# Shaping a Nanobody Against a Nucleotidyltransferase Domain

The target was a nucleotidyltransferase domain from Coriobacteriia. Its binding site comprised an exposed strand and the surrounding helices and loops, with a mixture of hydrophobic and charged side chains.

Target sequence: MNHLRLIDILDSNLELFSQFDHVYLFGSALSASGLSAGSDIDLLLLYSKYSDQLVSGCEQISQKLGNETGRVVDLTVLGIDEERHVGFLDRISPHYRKIK

Starting nanobody: QVQLVESGGGLVQAGDSLRLSCAASGRLYALTYMGWFRQALGKEREFVAVIRWSDGSTYYTDSVKGRFTISRDNAKNTVYLQMNSLKPEDTAVYYCARGHTYGRSGYSRELLYLYWGQGTQVTVSS

Predicted starting complex, target first:
Amino acid sequence: MNHLRLIDILDSNLELFSQFDHVYLFGSALSASGLSAGSDIDLLLLYSKYSDQLVSGCEQISQKLGNETGRVVDLTVLGIDEERHVGFLDRISPHYRKIK
Amino acid sequence: QVQLVESGGGLVQAGDSLRLSCAASGRLYALTYMGWFRQALGKEREFVAVIRWSDGSTYYTDSVKGRFTISRDNAKNTVYLQMNSLKPEDTAVYYCARGHTYGRSGYSRELLYLYWGQGTQVTVSS
Repeated sequence: MNHLRLIDILDSNLELFSQFDHVYLFGSALSASGLSAGSDIDLLLLYSKYSDQLVSGCEQISQKLGNETGRVVDLTVLGIDEERHVGFLDRISPHYRKIK
Repeated sequence: QVQLVESGGGLVQAGDSLRLSCAASGRLYALTYMGWFRQALGKEREFVAVIRWSDGSTYYTDSVKGRFTISRDNAKNTVYLQMNSLKPEDTAVYYCARGHTYGRSGYSRELLYLYWGQGTQVTVSS
């Protein structure tokens, strides 16, 4: 799967991310050769307020995107303030793409 | 702010057991993975074991399966690593780590762990 096809799938499923303020694609999906067979899809999901309903939201995202891509979807989930303190976007920079 | 404090490291002989503890400050959410990594001198840090906080599921690197057991105490926000049948190859600095990953394969990837302890030395003499 090339990254343009993956971007199209993500953009067609933005409603899955309704509980999250920002969504970023990162990792091997952004390599020049795109996703190799068996490679996972890495997403960073940022929320403004934690609730346990975020867990069911993650399950829905993982299941829907897993079915459409045929891949395991790994979700890294942070509060916006928490990401700011941890610096996760700085850690993966510049190899990420904002989806939402 | 999350802080992780390891304890229980030391010098032991091959065949001995040792129990590491990691006390976590801050709330542990259902999305939390708590794990152990280790770094031997001159080597890259490697995954050892992890426990998923939501359901208590555990995962281990192959070289420690059957010898190491990760466990938790929810009331104390503490994760333990029981290390039995220790070998000289287990000598390393052991790090407690916390990640917020949903999925079945991200748990072994150091990049995805957000908070790290200072490490505790485990030395196994032959």

All structures and binding effects described here were inferred by computation, not observed in experiments. Residues are numbered sequentially along each chain, without an antibody numbering scheme.

In the starting model, the binder's CDR3 loop paired with the exposed strand through backbone hydrogen bonds to target Leu75 and Val77, while CDR1 lay against target Tyr50, Val55 and Val77. Each candidate was made from the best design so far, called the current lead, and compared with it.

## 1. Y102W

Binder Tyr102, in CDR3, packed against target Cys58, Glu59, Ser62 and Leu75, hydrogen-bonded to Glu59 and paired its backbone with Leu75. Y102W kept predicted affinity near baseline and was not adopted. Tryptophan preserved the hydrogen bonds and exchanged target Ser62 for Val55, apparently an even trade.

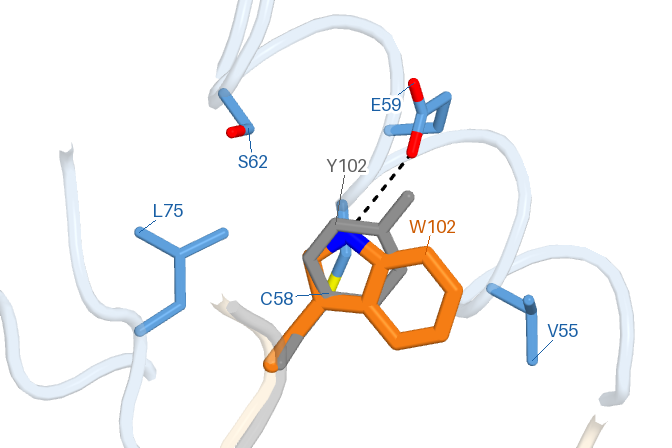
Y102W beside target Val55, Cys58, Glu59, Ser62 and Leu75, with the old side chain gray, the new one orange and target residues blue. In every panel, a dashed line is a polar contact in that particular model; the text counts only contacts that most of the models share.

## 2. R104K

Binder Arg104, in CDR3, only grazed target Asp74. The R104K candidate roughly matched the current lead in predicted binding and was set aside. Lysine found no lasting partner, suggesting that this side chain contributed little. Elsewhere, binder Gln1 reached target His85, while binder Leu111 left target Ile92.

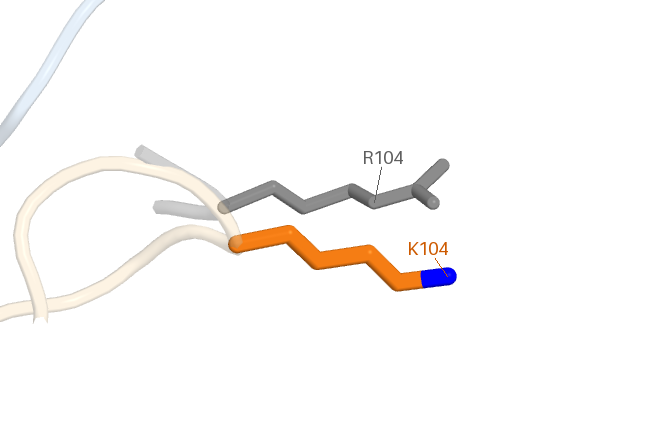
R104K, with no target residue near enough to be drawn.

## 3. Y29K and Y102N

Binder Tyr29, in CDR1, rested on target Tyr50, while Tyr102 lay between the target's strand and the helix bearing Cys58. Together, Y29K and Y102N made modelled binding much weaker.

Lys29 still touched target Tyr50. Asn102 kept its backbone pairing, but packed only against target Cys58 and lost the hydrogen bond to Glu59. The loss of aromatic surface probably outweighed new contacts, including a salt bridge from binder Arg52 to target Glu59, although neither replacement could be blamed individually.

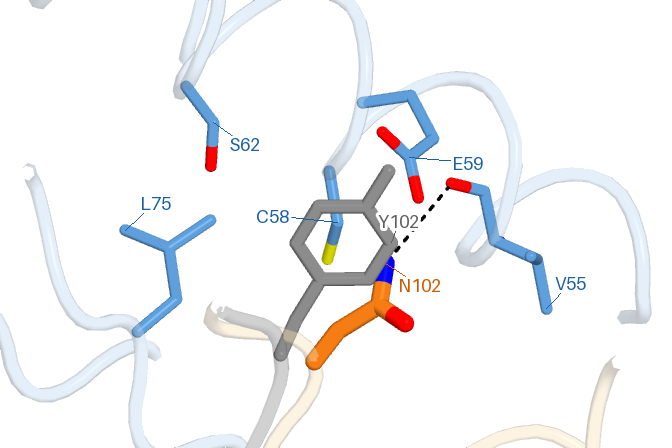
Y102N with target Val55, Cys58, Glu59, Ser62 and Leu75.

## 4. L31M and Y102M

Binder Leu31, in CDR1, contacted target Val55 and Val77, and Tyr102 bridged helix and strand. The computed effect of L31M with Y102M was about neutral, so the lead stood. Met31 retained target Val77, and Met102 retained target Cys58 and Leu75. Hydrophobic contact and backbone pairing seemed sufficient here, even without the hydrogen bond to target Glu59.

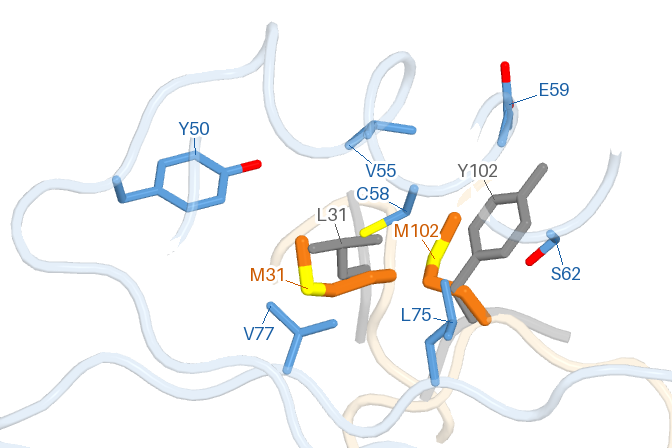
L31M and Y102M with target residues including Val55, Cys58, Leu75 and Val77.

## 5. Y115K

Binder Tyr115, in CDR3, hydrogen-bonded to target Glu82 and lay against Val86. Relative to the current lead, Y115K sharply lowered predicted affinity. Lysine held neither partner, and binder Leu111 and Tyr113 lost their backbone hydrogen bonds to target Arg91. A new salt bridge from binder Arg98 to target Glu82 did not compensate. The tyrosine may therefore have braced the neighboring stretch of loop.

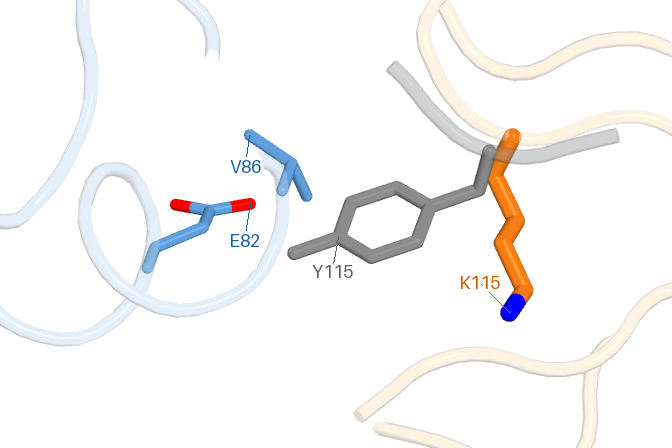
Y115K with target Glu82 and Val86.

## 6. Y115E

Y115E put an acid in place of the same tyrosine, the partner of target Glu82 and Val86. This candidate was predicted to underperform the current lead. Glutamate lost the tyrosine's contacts and brought a negative charge near target Glu82. Because lysine had fared even worse, the missing ring and hydroxyl were a likelier common cause than repulsion.

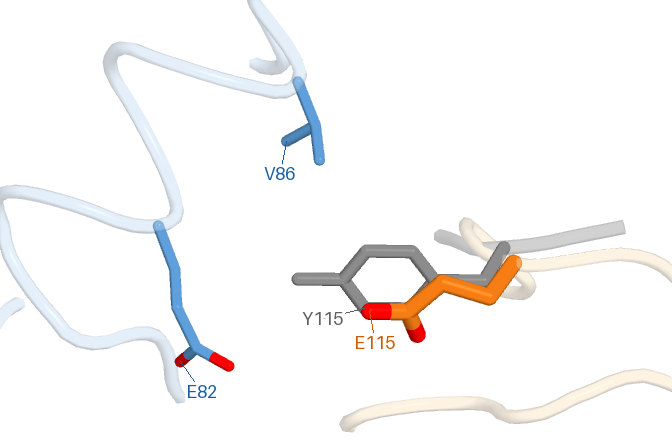
Y115E with target Glu82 and Val86.

## 7. L114M

Binder Leu114, in CDR3, occupied a hydrophobic patch formed by target Leu78, Val86 and Phe88. L114M made little difference to modelled binding, and leucine was retained. Methionine reached the same residues, presumably because its flexible, nonpolar chain could fill a similar space.

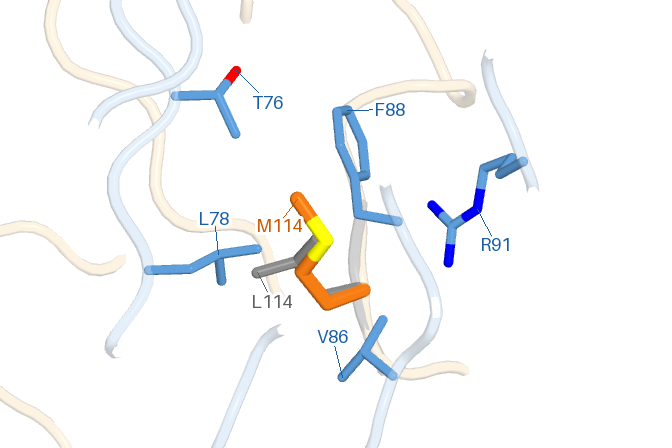
L114M with target Thr76, Leu78, Val86, Phe88 and Arg91.

## 8. L114D

L114D introduced a charge where leucine had met target Leu78, Val86 and Phe88. The predicted effect on binding was unfavorable. Aspartate formed a salt bridge with target Arg91 but kept only Val86 from the patch. The ion pair apparently could not repay the lost hydrophobic packing.

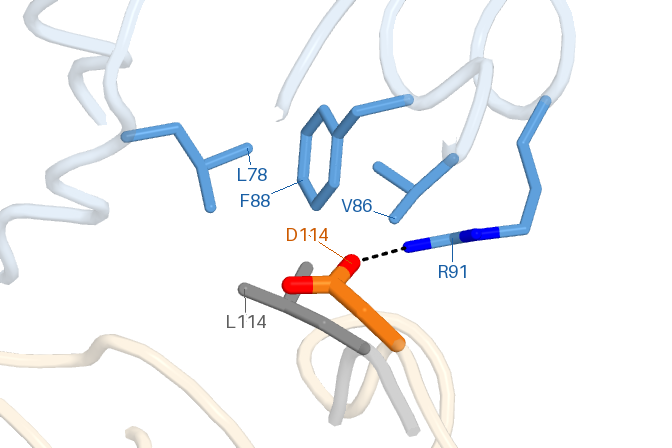
L114D with target Leu78, Val86, Phe88 and Arg91.

## 9. Y29F and S105T

Binder Tyr29 touched target Tyr50, and Ser105, in CDR3, hydrogen-bonded to target Asp40 and Asp74. Y29F with S105T lowered predicted affinity from the baseline. Both new residues preserved these interactions, so the contacts explained neither the decline nor which replacement caused it.

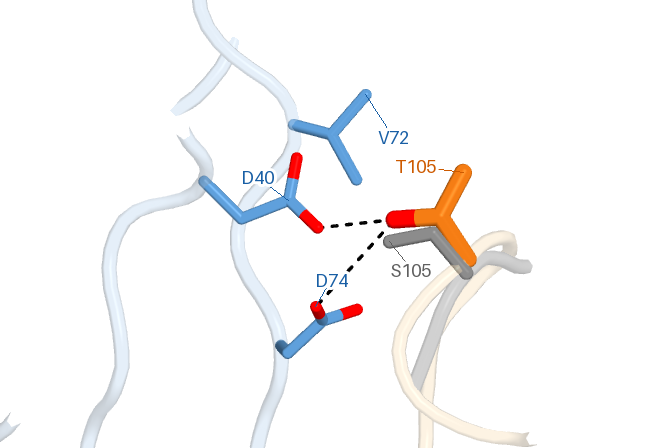
S105T with target Asp40, Val72 and Asp74.

## 10. L111D and L114D

Binder Leu111, in CDR3, packed against target Arg91 and Ile92, with its backbone bonded to Arg91, while Leu114 covered the adjacent hydrophobic patch. The candidate carrying L111D and L114D fell far below the current lead in predicted binding. It could not be placed reliably on the target, leaving its contacts unknown. Since L114D alone had cost less, charging a second nonpolar position probably compounded the damage.

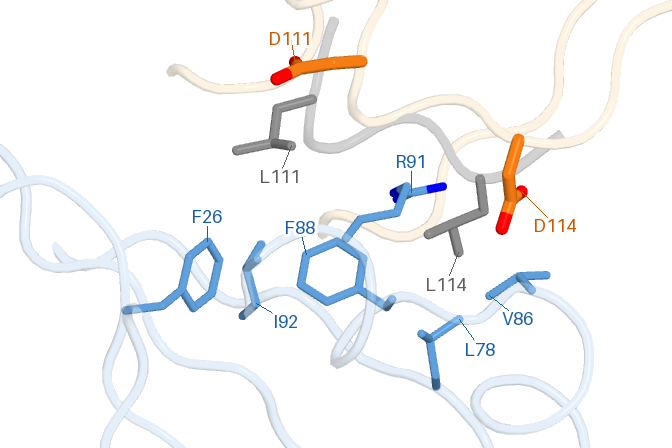
L111D and L114D with target Phe26, Leu78, Val86, Phe88, Arg91 and Ile92.

## 11. L31F

Binder Leu31 sat against target Val55 and Val77. L31F made predicted binding stronger, and this candidate became the current lead.

Phenylalanine kept target Val77 and contacted Tyr50 in place of Val55. Binder Arg27 also settled against target Tyr50, and framework Gln1 gained packing and a hydrogen bond with target His85. The broad aromatic ring plausibly spanned the surface between the target's valine and tyrosine better than leucine had.

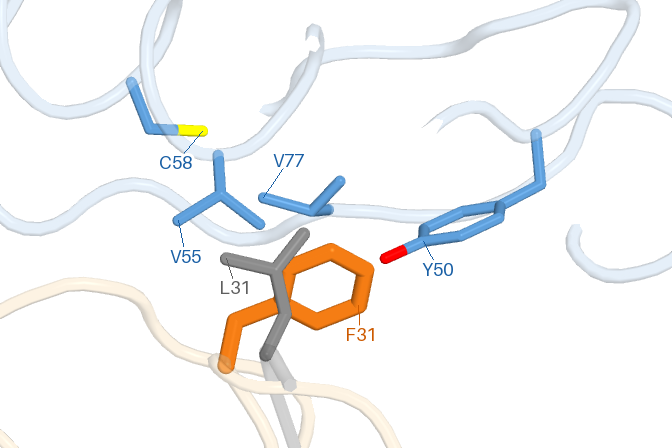
L31F with target Tyr50, Val55, Cys58 and Val77.

## 12. T101F

Binder Thr101, in CDR3, lightly brushed target Asp74, Leu75 and Thr76. T101F had an unfavorable computed effect on binding. The ring made only glancing contact with the strand. Neighboring binder His100 gained target Leu78 and Glu82 but lost a hydrogen bond to the Val77 backbone, and CDR1 lost some packing on target Tyr50 and Val55. The added bulk may have shifted the loops without supplying useful surface.

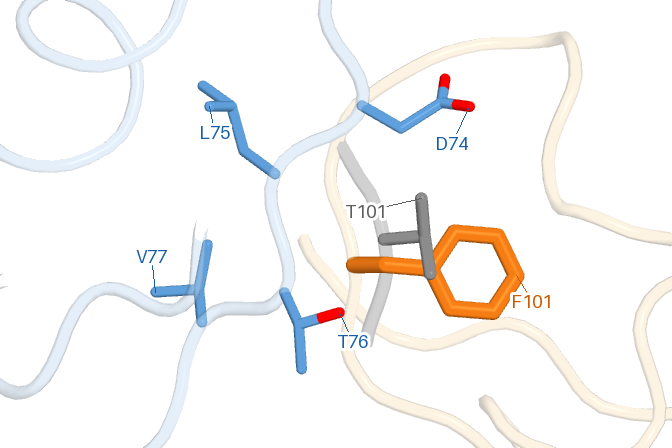
T101F with target Asp74, Leu75, Thr76 and Val77.

## 13. L114T

L114T shortened the binder side chain that covered target Leu78, Val86 and Phe88. Against the current lead, it greatly lowered predicted affinity. Threonine no longer reached Val86, and binder Arg27 and Ala30 lost their packing on target Tyr50 and Val55, respectively. Taken with the methionine and aspartate results, this suggested that position 114 needed both reach and nonpolar character.

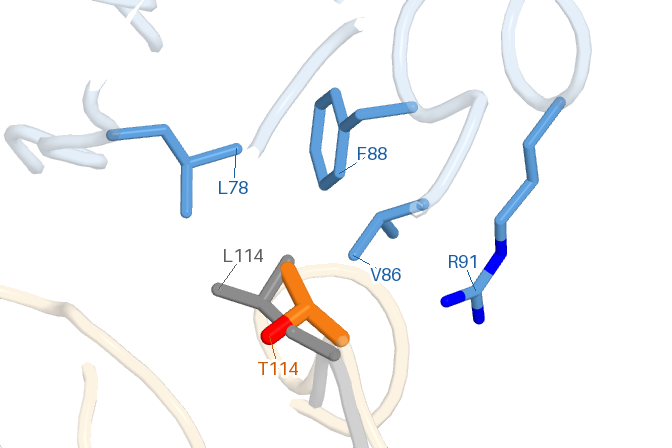
L114T with target Leu78, Val86, Phe88 and Arg91.

## 14. Y102W

In the lead containing Phe31, binder Tyr102 packed against target Cys58, Glu59 and Leu75 and kept its backbone pairing, but lacked its earlier Ser62 contact and Glu59 hydrogen bond. Here Y102W outperformed the current lead in predicted binding and was carried forward with L31F.

Tryptophan restored the bond to target Glu59 and added Val55, although binder Gln1 lost its hydrogen bond to target His85. The larger ring may have covered surface that position 31 had vacated. A replacement that had been neutral in one background thus appeared useful in another.

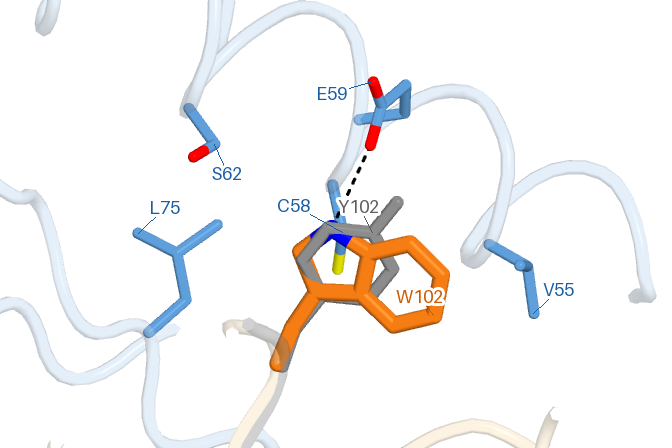
Y102W with target Val55, Cys58, Glu59, Ser62 and Leu75.

## 15. R104K

Binder Arg104 had no persistent target partner in the new lead. R104K again left modelled binding essentially unchanged and was not kept. Lysine was equally unengaged, consistent with a position peripheral to the interface.

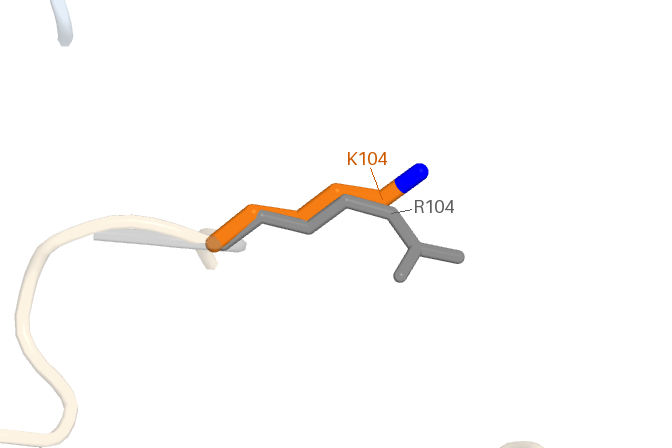
R104K, with no target residue within drawing distance.

## 16. Y29N and T101V

Binder Tyr29 lay on target Tyr50, and Thr101 skimmed the target strand from Asp74 to Thr76. The predicted effect of Y29N with T101V was strongly unfavorable.

Asn29 still met target Tyr50, and Val101 only grazed target Leu75. Binder Phe31 gained contacts along the target helix, but binder Arg27 lost target Tyr50 and its salt bridge to Asp52, and binder Ala30 left target Val55. A rearranged CDR1 was a plausible cause, although the two replacements were not tested separately.

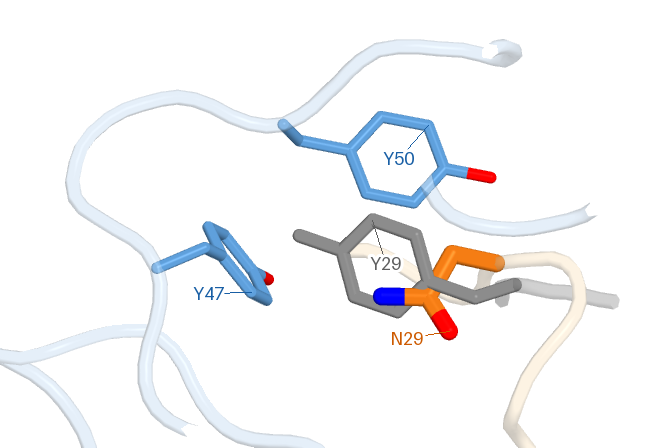
Y29N with target Tyr47 and Tyr50.

## 17. R109Y and Y113H

In CDR3, binder Arg109 formed salt bridges with target Asp42 and Asp74, and the backbone of binder Tyr113 bonded to target Arg91. R109Y with Y113H made computed binding much weaker. His113 preserved the backbone bond, but Tyr109 had no stable partner, and binder Leu111 lost its hold on target Arg91 and Ile92. Loss of charge pairing was the likeliest explanation, though a contribution from Y113H could not be excluded.

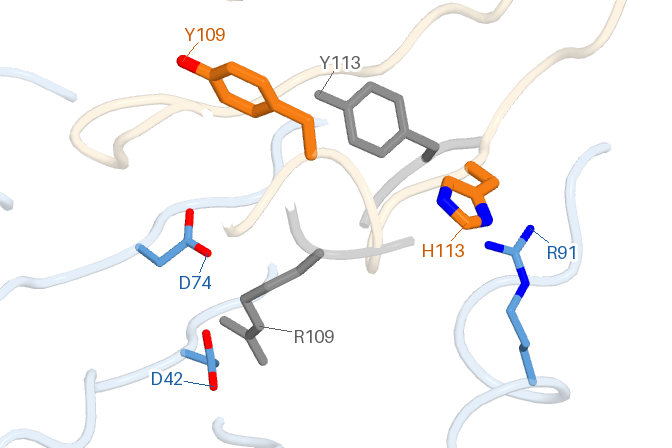
R109Y and Y113H with target Asp42, Asp74 and Arg91.

## 18. S105G

Binder Ser105 hydrogen-bonded to target Asp74 in the current lead. S105G kept predicted affinity at about baseline, so the lead was unchanged. The backbones of binder Gly105 and Gly106 now bonded to that aspartate, probably making up for the missing hydroxyl.

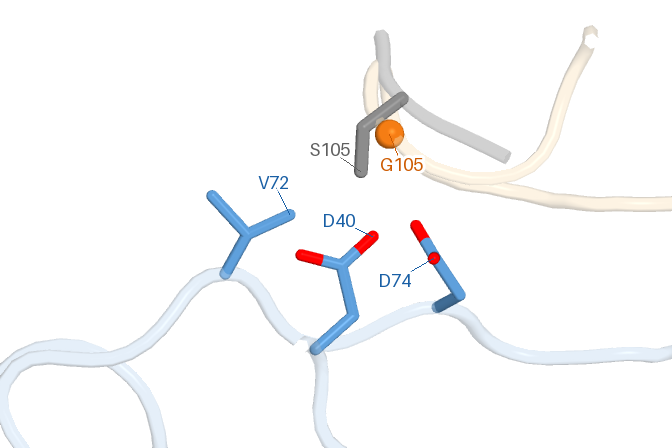
S105G with target Asp40, Val72 and Asp74.

## 19. Y33R and S105G

Binder Tyr33, in CDR1, made no sustained contact with the target, while Ser105 bonded to target Asp74. The candidate combining Y33R and S105G was predicted to outperform the current lead, and both replacements were kept.

Arg33 only brushed target Asp74, to which the Gly105 backbone bonded. Binder Thr101 gained packing on target Asp74 and a hydrogen bond to Thr76, and binder Leu111 reached target Phe26, although binder Tyr115 lost packing on target Glu82. Since S105G alone had been neutral, the gain pointed to Y33R, at least alongside glycine. Its positive charge may have complemented this acidic region and helped CDR3 settle.

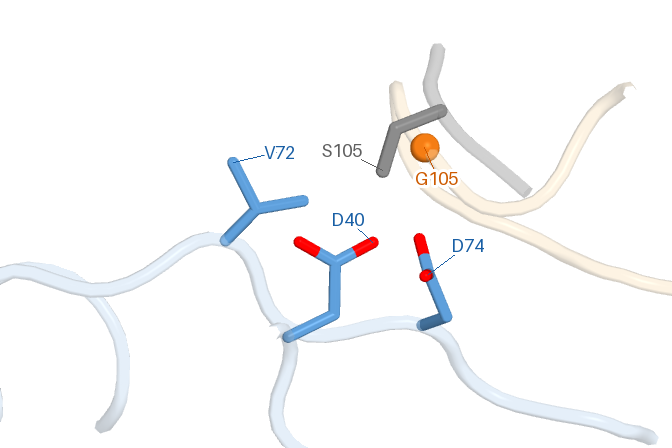
S105G with target Asp40, Val72 and Asp74.

## What this target wants from a binder

The best design overall was candidate 19, which carried L31F, Y33R, Y102W and S105G. Its predicted binding was far better than that of the starting nanobody, and its interface was modelled with confidence.

Final sequence: QVQLVESGGGLVQAGDSLRLSCAASGRLYAFTRMGWFRQALGKEREFVAVIRWSDGSTYYTDSVKGRFTISRDNAKNTVYLQMNSLKPEDTAVYYCARGHTWGRGGYSRELLYLYWGQGTQVTVSS

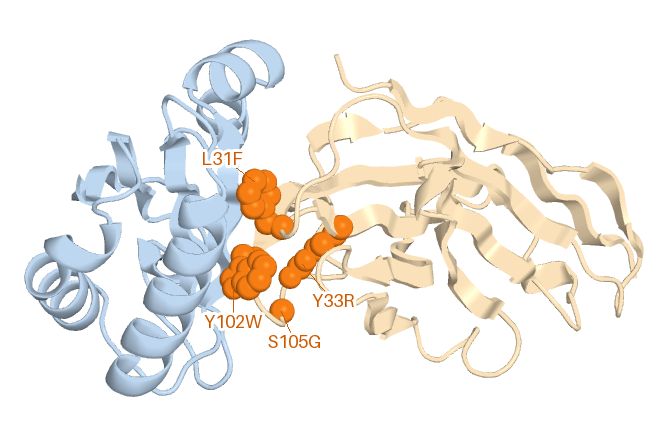
The final complex, with the target pale blue, the binder pale orange and side chains that differ from the start as orange spheres.

The predictions favored a CDR3 whose backbone paired with target Leu75 and Val77, with aromatic residues alongside. Binder Phe31 covered target Tyr50 and Val77, and in its presence Trp102 was preferred against the helix bearing Val55, Cys58 and Glu59. Leucine or methionine at binder position 114 suited target Leu78, Val86 and Phe88, flanked by binder Leu111 on target Phe26, Arg91 and Ile92 and by binder Tyr115 on target Glu82 and Val86. Near target Asp42 and Asp74, the models favored positive charge, supplied by binder Arg109 and Arg33. Binder position 104 tolerated lysine, and 105 tolerated glycine.

The predictions argued against short polar residues at binder position 114, either charge at 115 and a bulky ring at 101. Less directly, because the evidence came from paired replacements, they also favored keeping binder Tyr29, Arg109 and Leu111 and avoiding a small polar side chain at 102.